# Substitutions in a minibinder against a Paenibacillus DUF402 protein

The target, a DUF402 domain-containing protein from Paenibacillus: MKTFTVISRLGEFQGYGTSEVVFFDRYDELSQKVIRHYILMHEGVKIMHEPFGWTNEWYVDLVDIKMNNDGEIKLTDLYIDIVVEGKGPTYRLIDLEEYADAVSQGLIDIKDMNKHLAQVQMFLENYLHRGKVFPPKQIEELCKVNIGGEDNCR

The starting minibinder, 90 residues long: SSEERKRILEKMREFLELSVEAQAEPGFDAERVVSEKATPMDKRIVELYADIYKNAPPDLLYVFEKYARRASSRFGPSGFKKLKNLAALR

The two are predicted to dock like this:
């Protein structure tokens, strides 16, 4: 596994994985747990499991990803979220209004809108539509990886 | 302060838990929460949101609102706008 520096609105983290899938662990004050975040680098999403134990859901954030030659990964939240129920295929696509507002306000460049819509469509087609099981297999494998912390498999 | 941060976090957790419980009730209606038909649980949800919105540090509020939108998705964007408006009146 390679190491990366993940930079986001949540802070800066040490990431691990490949050019295709990177994970990092973050202590979450609200849930009082260390949560593993999974970045699908080609798909432009960040995935985590619901940490409170109240629902059995996966949270999928649409993100813009920029990687430089030094192994730095910069994540920008695109507002659009997908909430996957259990193992799928049922999901809720939320906050499209927030994305639209961000475009109207110039916070998201309108020239990128067709790319972002394609990101959503491709993710749904590849991972949820037509009876696919969630989470993706590469995420299941990575939840078992121990980097000197607690077990993160759910 | 550390104690104030703990107080806010506890209220955030209570908000999230109650919101999940309220949405699971038979006959849940997001408009009920902000109406005169609000139950005692609905009124507590509004109180918690108002205190959190007024007092939470910006970075913590960012994380909280992400969870709130996911956990309380049946409120919808208009329901959260109404909660914010009610919070501003306090």
């Amino acid at each position: 596994m390679k190491t990366f520096t993940v930079i986001s609105r949540l802070g800066e983290f040490q990431g691990y994985g490949t050019s295709e899938v990177v994970f990092f662990d973050r202590y979450d004050e609200l849930s009082q747990k260390v949560i593993r975040h999974y970045i699908l680098m080609h798909e432009g999403v960040k995935i985590m499991h619901e940490p409170f134990g109240w629902t059995n859901e996966w949270y999928v954030d649409l993100v813009d990803i920029k990687m430089n030659n030094d192994g730095e990964i910069k994540l920008t939240d695109l507002y659009i979220d997908i909430v996957v129920e259990g193992k799928g295929p049922t999901y809720r696509l939320i906050d499209l209004e927030e994305y639209a507002d961000a475009v109207s306000q110039g916070l998201i460049d309108i020239k990128d809108m067709n790319k972002h819509l394609a990101q959503v469509q491709m993710f749904l087609e590849n991972y949820l539509h037509r009876g696919k099981v969630f989470p993706p297999k590469q995420i299941e494998e990575l939840c078992k990886v121990n980097i000197g912390g607690e077990d993160n498999c759910r | 302060s550390s104690e104030e941060r703990k107080r806010i976090l506890e209220k955030m957790r209570e908000f999230l838990e109650l919101s999940v419980e309220a949405q699971a009730e038979p006959g849940f209606d997001a408009e009920r929460v902000v109406s005169e038909k609000a139950t005692p649980m609905d009124k507590r949800i509004v109180e918690l949101y108002a205190d959190i919105y007024k007092n939470a540090p910006p970075d913590l509020l960012y994380v909280f609102e992400k969870y709130a939108r996911r956990a309380s998705s049946r409120f919808g964007p208009s329901g959260f706008k109404k909660l914010k408006n009610l919070a501003a009146l306090r």

The site on the target has a hydrophobic region formed by Leu30, Met48, Pro51, Phe52, Trp54 and Tyr59, along with many acidic residues, including Asp28, Glu29, Asp61, Asp77, Asp81, Asp95, Glu97 and Glu98. The binder's helix 1 lies against the target loops bearing Leu30 and Trp54, helix 3 reaches both hydrophobic and acidic residues, and helix 4 meets target Glu97.

All structures and binding outcomes here are in silico predictions, with designs judged by a model's score for the interface. Each design is made from, and compared with, the best one so far, called the template.

## Helices 1 and 2

With E17K, predicted binding is essentially unchanged. Binder Glu17 on helix 1 rests against target Trp54, and lysine does the same, while binder Val63 picks up a contact with target Leu30. The indole ring may simply need the methylene groups that both side chains offer, whatever charge they end in.

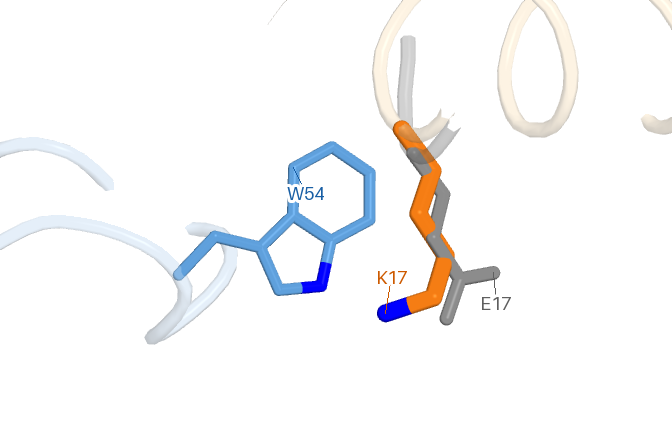
E17K beside target Trp54, with the old side chain in gray, the new one in orange and the target in blue. Dashes in these pictures mark polar contacts in a single prediction; the description keeps to bonds found in a majority of the models.

K54E, a charge reversal on helix 2, is level with the template by the score. Neither lysine nor glutamate keeps a consistent contact with the target, which probably explains the indifference.

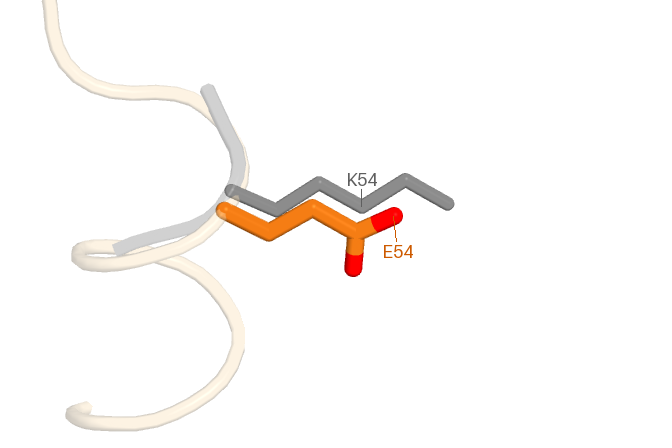
K54E, with no target residue near enough to draw.

## The binding face, from target Asp28 to Glu97

Y67K is predicted to weaken binding. Binder Tyr67 on helix 3 hydrogen-bonds to target Asp28 and nestles among target Leu30, Met48, Pro51, Phe52 and Tyr59. Lysine forms a salt bridge with Asp28 but keeps only Leu30 of those hydrophobic neighbors. Binder Phe64 also loses target Leu30, and binder Arg70 loses target Val83. A new ion pair seems a poor exchange for a ring that fills the pocket, and the starting design remains the template.

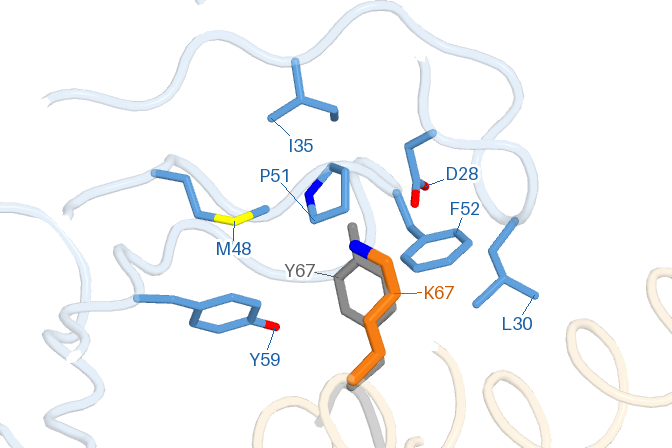
Y67K among target Asp28, Leu30, Met48, Pro51, Phe52 and Tyr59.

K81R, on helix 4, is expected to bind about as well as the template. Arginine reproduces the salt bridge from binder Lys81 to target Glu97, and its broader charged group brings no new partner.

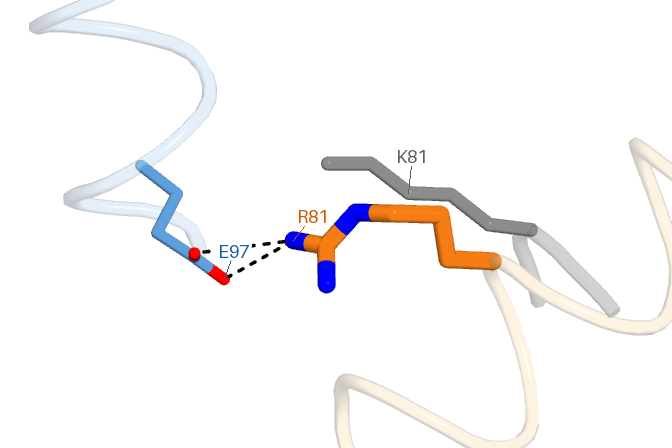
K81R next to target Glu97.

Y62F leaves the predicted stability of the complex about the same. Binder Tyr62 on helix 3 lies against target Arg9 and Leu10 and hydrogen-bonds to target Asp77. Phenylalanine preserves the packing without that bond, suggesting that the hydroxyl adds little. Such a bond often only replaces one that both groups would make with water.

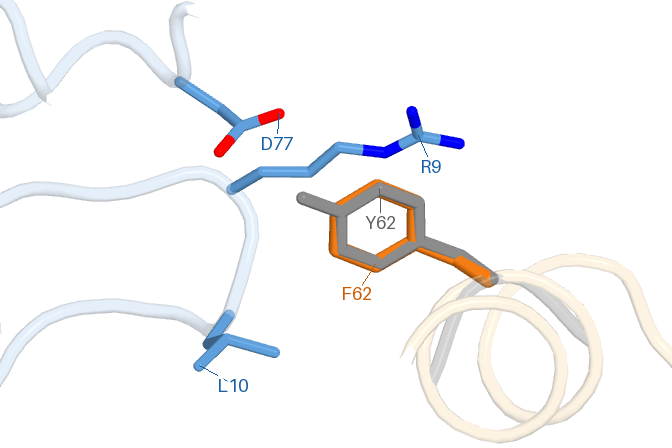
Y62F with target Arg9, Leu10 and Asp77.

L60F is predicted to destabilize the complex. Binder Leu60, early in helix 3, only grazes target Glu29 and Leu30, whereas phenylalanine presses against Glu29. A bulky nonpolar ring may crowd this loop or screen the carboxylate from water, though the contacts alone do not settle the cause. Leucine stays.

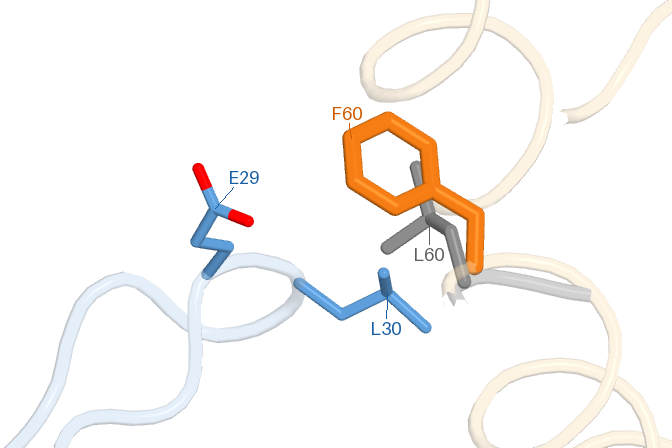
L60F near target Glu29 and Leu30.

At the neighboring position, D59E is neither superior nor inferior by the score. Binder Asp59 has only a marginal contact with target Arg9, and glutamate, despite its longer reach, finds no lasting partner.

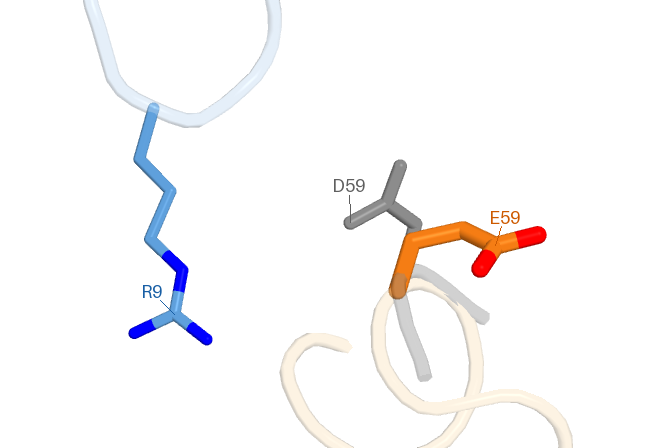
D59E alongside target Arg9.

V20I, on helix 1, has no appreciable effect on predicted binding. Valine and isoleucine are both branched and nonpolar, and both lean on target Trp54. The extra carbon appears to fit without covering anything useful.

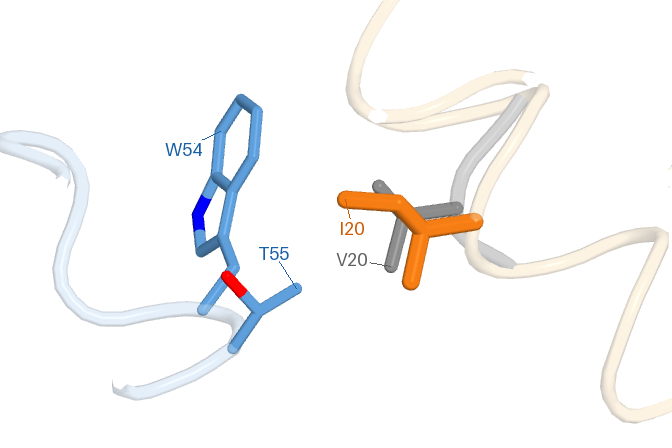
V20I with target Trp54 and Thr55.

The R69K design is expected to be a comparable binder. Binder Arg69 on helix 3 forms salt bridges with target Asp95 and Glu98. Lysine retains them, while the packing shifts from Glu98 to Asp95. Either positive side chain seems to suit this acidic patch.

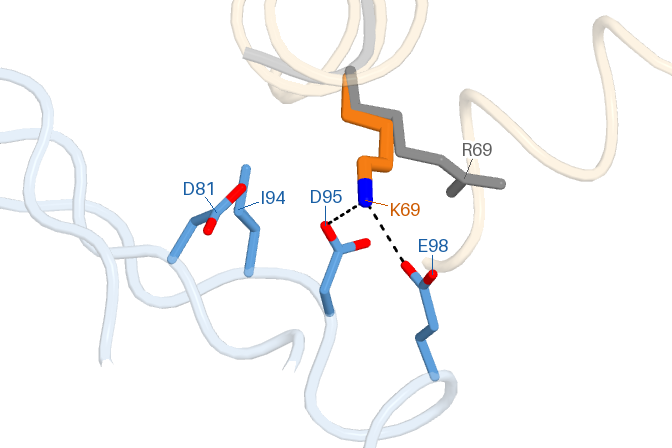
R69K among target Asp81, Ile94, Asp95 and Glu98.

Y67F is on a par with the template by the score. Phenylalanine gives up the hydrogen bond to target Asp28 but keeps all the packing of the tyrosine ring. Elsewhere, binder Leu16 reaches target Leu30, and binder Arg74 pairs with target Glu85. Read together with Y67K, this points to the aromatic ring as the valuable part of binder Tyr67. The template is still the starting design.

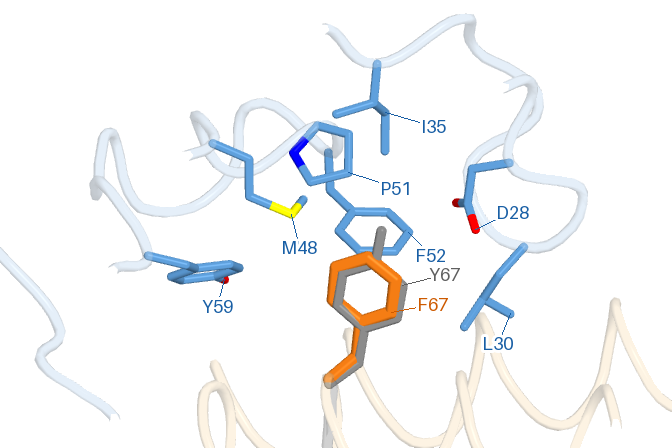
Y67F surrounded by target Asp28, Leu30, Met48, Pro51, Phe52 and Tyr59.

## Helix 4 and the region around target Glu97

K81I is predicted to strengthen binding, and this design becomes the template. The salt bridge from binder Lys81 to target Glu97 disappears, and isoleucine has no persistent target contact of its own. However, binder Lys84 takes over the pairing with Glu97, binder Ser73 gains a backbone hydrogen bond with target Arg92, and binder Arg74 settles against target Thr55. Binder Phe64 loses its contact with target Leu30.

The benefit therefore looks indirect. Lysine and arginine at position 81 both engage Glu97 and fare alike, while a nonpolar residue may let helices 3 and 4 settle into a more favorable arrangement.

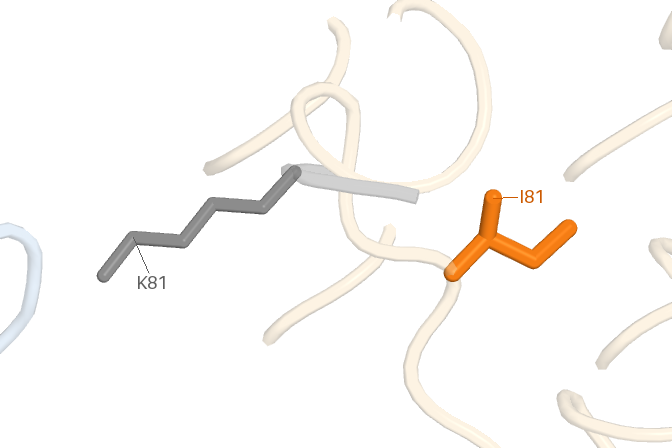
K81I, with the old binder overlaid on the new pose and no target residue close enough to draw.

Added to that template, K82F is predicted to stabilize the complex further, so K81I+K82F is carried forward. Neither lysine nor phenylalanine at this helix 4 position holds a steady contact with the target. Nearby, binder Phe80 now meets target Ile94, while binder Lys66 loses its salt bridge to target Asp61 and binder Arg74 loses a contact with target Arg92. The new ring may alter how helix 4 sits and so bring Phe80 into the interface, but the contacts support this only indirectly.

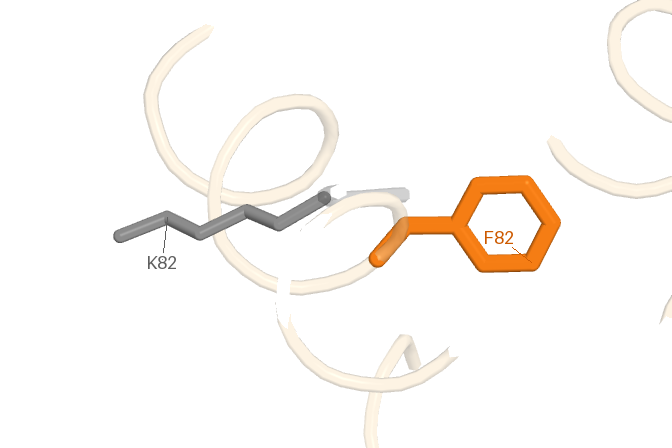
K82F, with the old binder superimposed on the new pose and no target residue within drawing range.

## The target loops at Arg9, Leu30 and Trp54

The R13D design is expected to be a weaker binder than the K81I+K82F template and is set aside. Binder Arg13 on helix 1 hydrogen-bonds to the backbone of target Glu29 and Leu30 and lies along target Leu30 and Gln32. Aspartate scarcely reaches Leu30. It is short, cannot donate hydrogen bonds to backbone carbonyls, and brings negative charge toward an acidic loop, any of which could explain the result.

Other contacts shift too. Binder Glu17 leaves target Trp54, binder Val63 leaves target Leu30, and binder Lys66 loses its salt bridge to target Asp81. New packing of binder Phe64 on Leu30 and binder Arg70 on Asp81 apparently does not compensate.

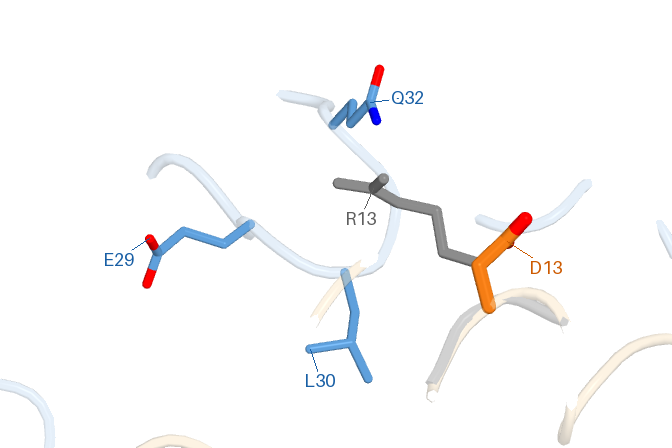
R13D beside target Glu29, Leu30 and Gln32.

P58E makes no real difference to predicted binding. Binder Pro58, at the start of helix 3, only brushes target Arg9, while glutamate forms a salt bridge with it. The attraction may be offset by the cost of shedding water and ordering flexible side chains.

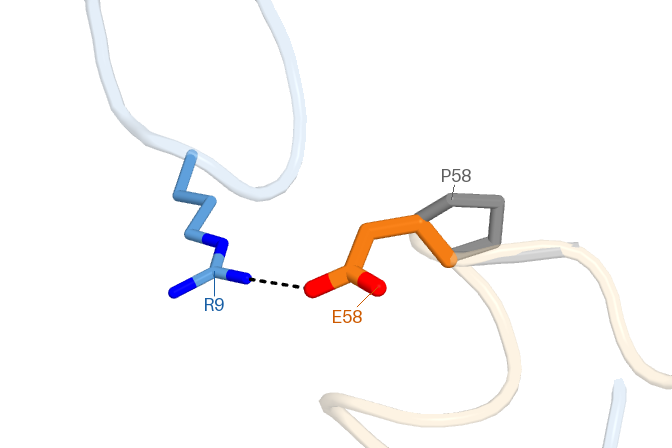
P58E next to target Arg9.

L16M matches the template by the score. Like binder Leu16 on helix 1, methionine sits against target Phe52 and Trp54, so these rings seem to accept either nonpolar side chain. Binder Phe64 replaces binder Val63 against target Leu30, and binder Tyr67 loses touch with target Tyr59, with no evident net effect.

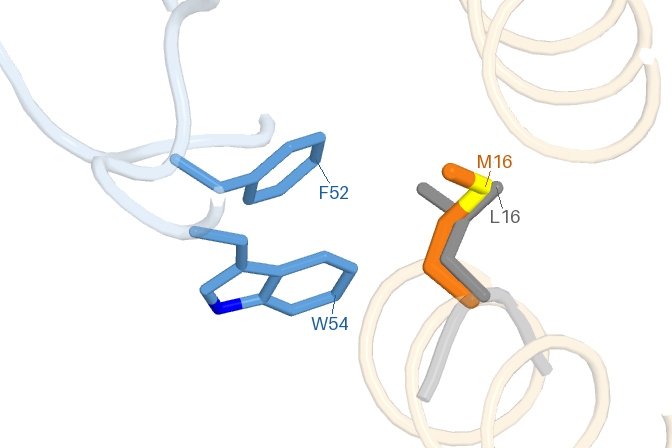
L16M with target Phe52 and Trp54.

With L9A, the complex is predicted to be about as stable as before. Binder Leu9 on helix 1 covers target Glu29 and Leu30, whereas alanine reaches only Glu29. Binder Arg13 gives up target Gln32 and its bond to the Glu29 backbone but gains target Phe52. Binder Leu60 meets Glu29, and binder Phe64 takes the place of binder Val63 on Leu30. This repacking may make up for the smaller side chain.

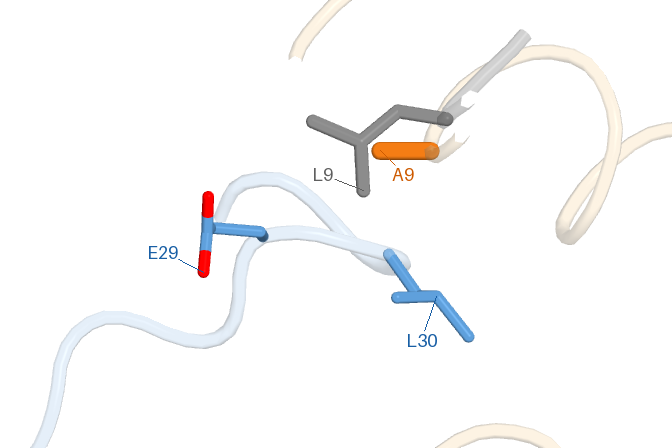
L9A near target Glu29 and Leu30.

E17L is predicted to neither strengthen nor weaken binding. Leucine rests on target Trp54 just as glutamate does. Acidic, basic and nonpolar residues all make this contact, so binder position 17 appears to be permissive.

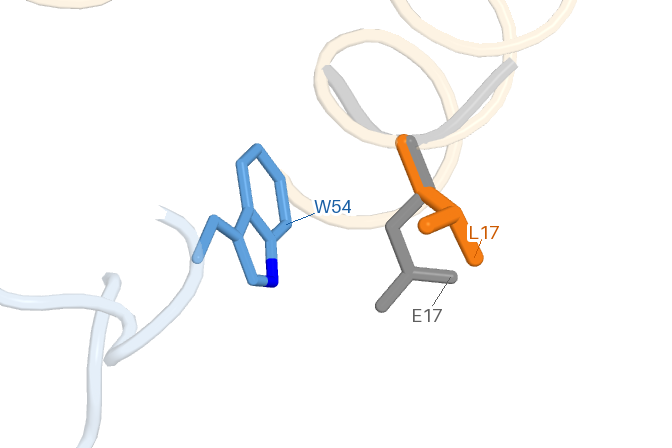
E17L alongside target Trp54.

## The interface as a whole

The best design is K81I+K82F. It is expected to be a far stronger binder than the starting design, and its interface is predicted with confidence.

Its sequence: SSEERKRILEKMREFLELSVEAQAEPGFDAERVVSEKATPMDKRIVELYADIYKNAPPDLLYVFEKYARRASSRFGPSGFIFLKNLAALR

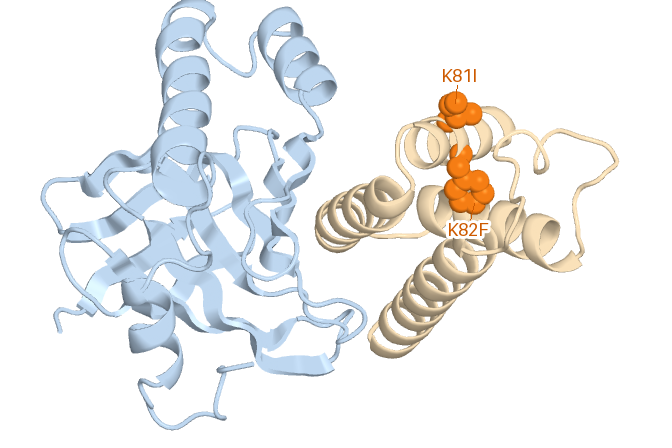
The whole final complex, with the target in pale blue, the binder in pale orange and the K81I+K82F side chains as orange spheres.

The predictions favor an aromatic ring, tyrosine or phenylalanine, at binder position 67 to fill the pocket lined by target Leu30, Met48, Pro51, Phe52 and Tyr59. They also favor arginine at position 13, where a long hydrogen-bond donor can reach the backbone of target Glu29 and Leu30. Nonpolar residues at binder positions 16 and 20 cover the target's Phe52 and Trp54 patch with some freedom of shape, and either tyrosine or phenylalanine serves at 62. Binder Lys66, Arg69 and Arg70 complement the target's acidic surface. Lysine does as well at 69, while 66 and 70 are untested.

On helix 4, the predictions prefer isoleucine at 81 and, alongside it, phenylalanine at 82, apparently because they help binder Phe80 and Lys84 meet target Ile94 and Glu97. They disfavor lysine at 67, aspartate at 13 and phenylalanine at 60, and they give no clear reward for an extra salt bridge to target Arg9 or for more nonpolar bulk against target Trp54.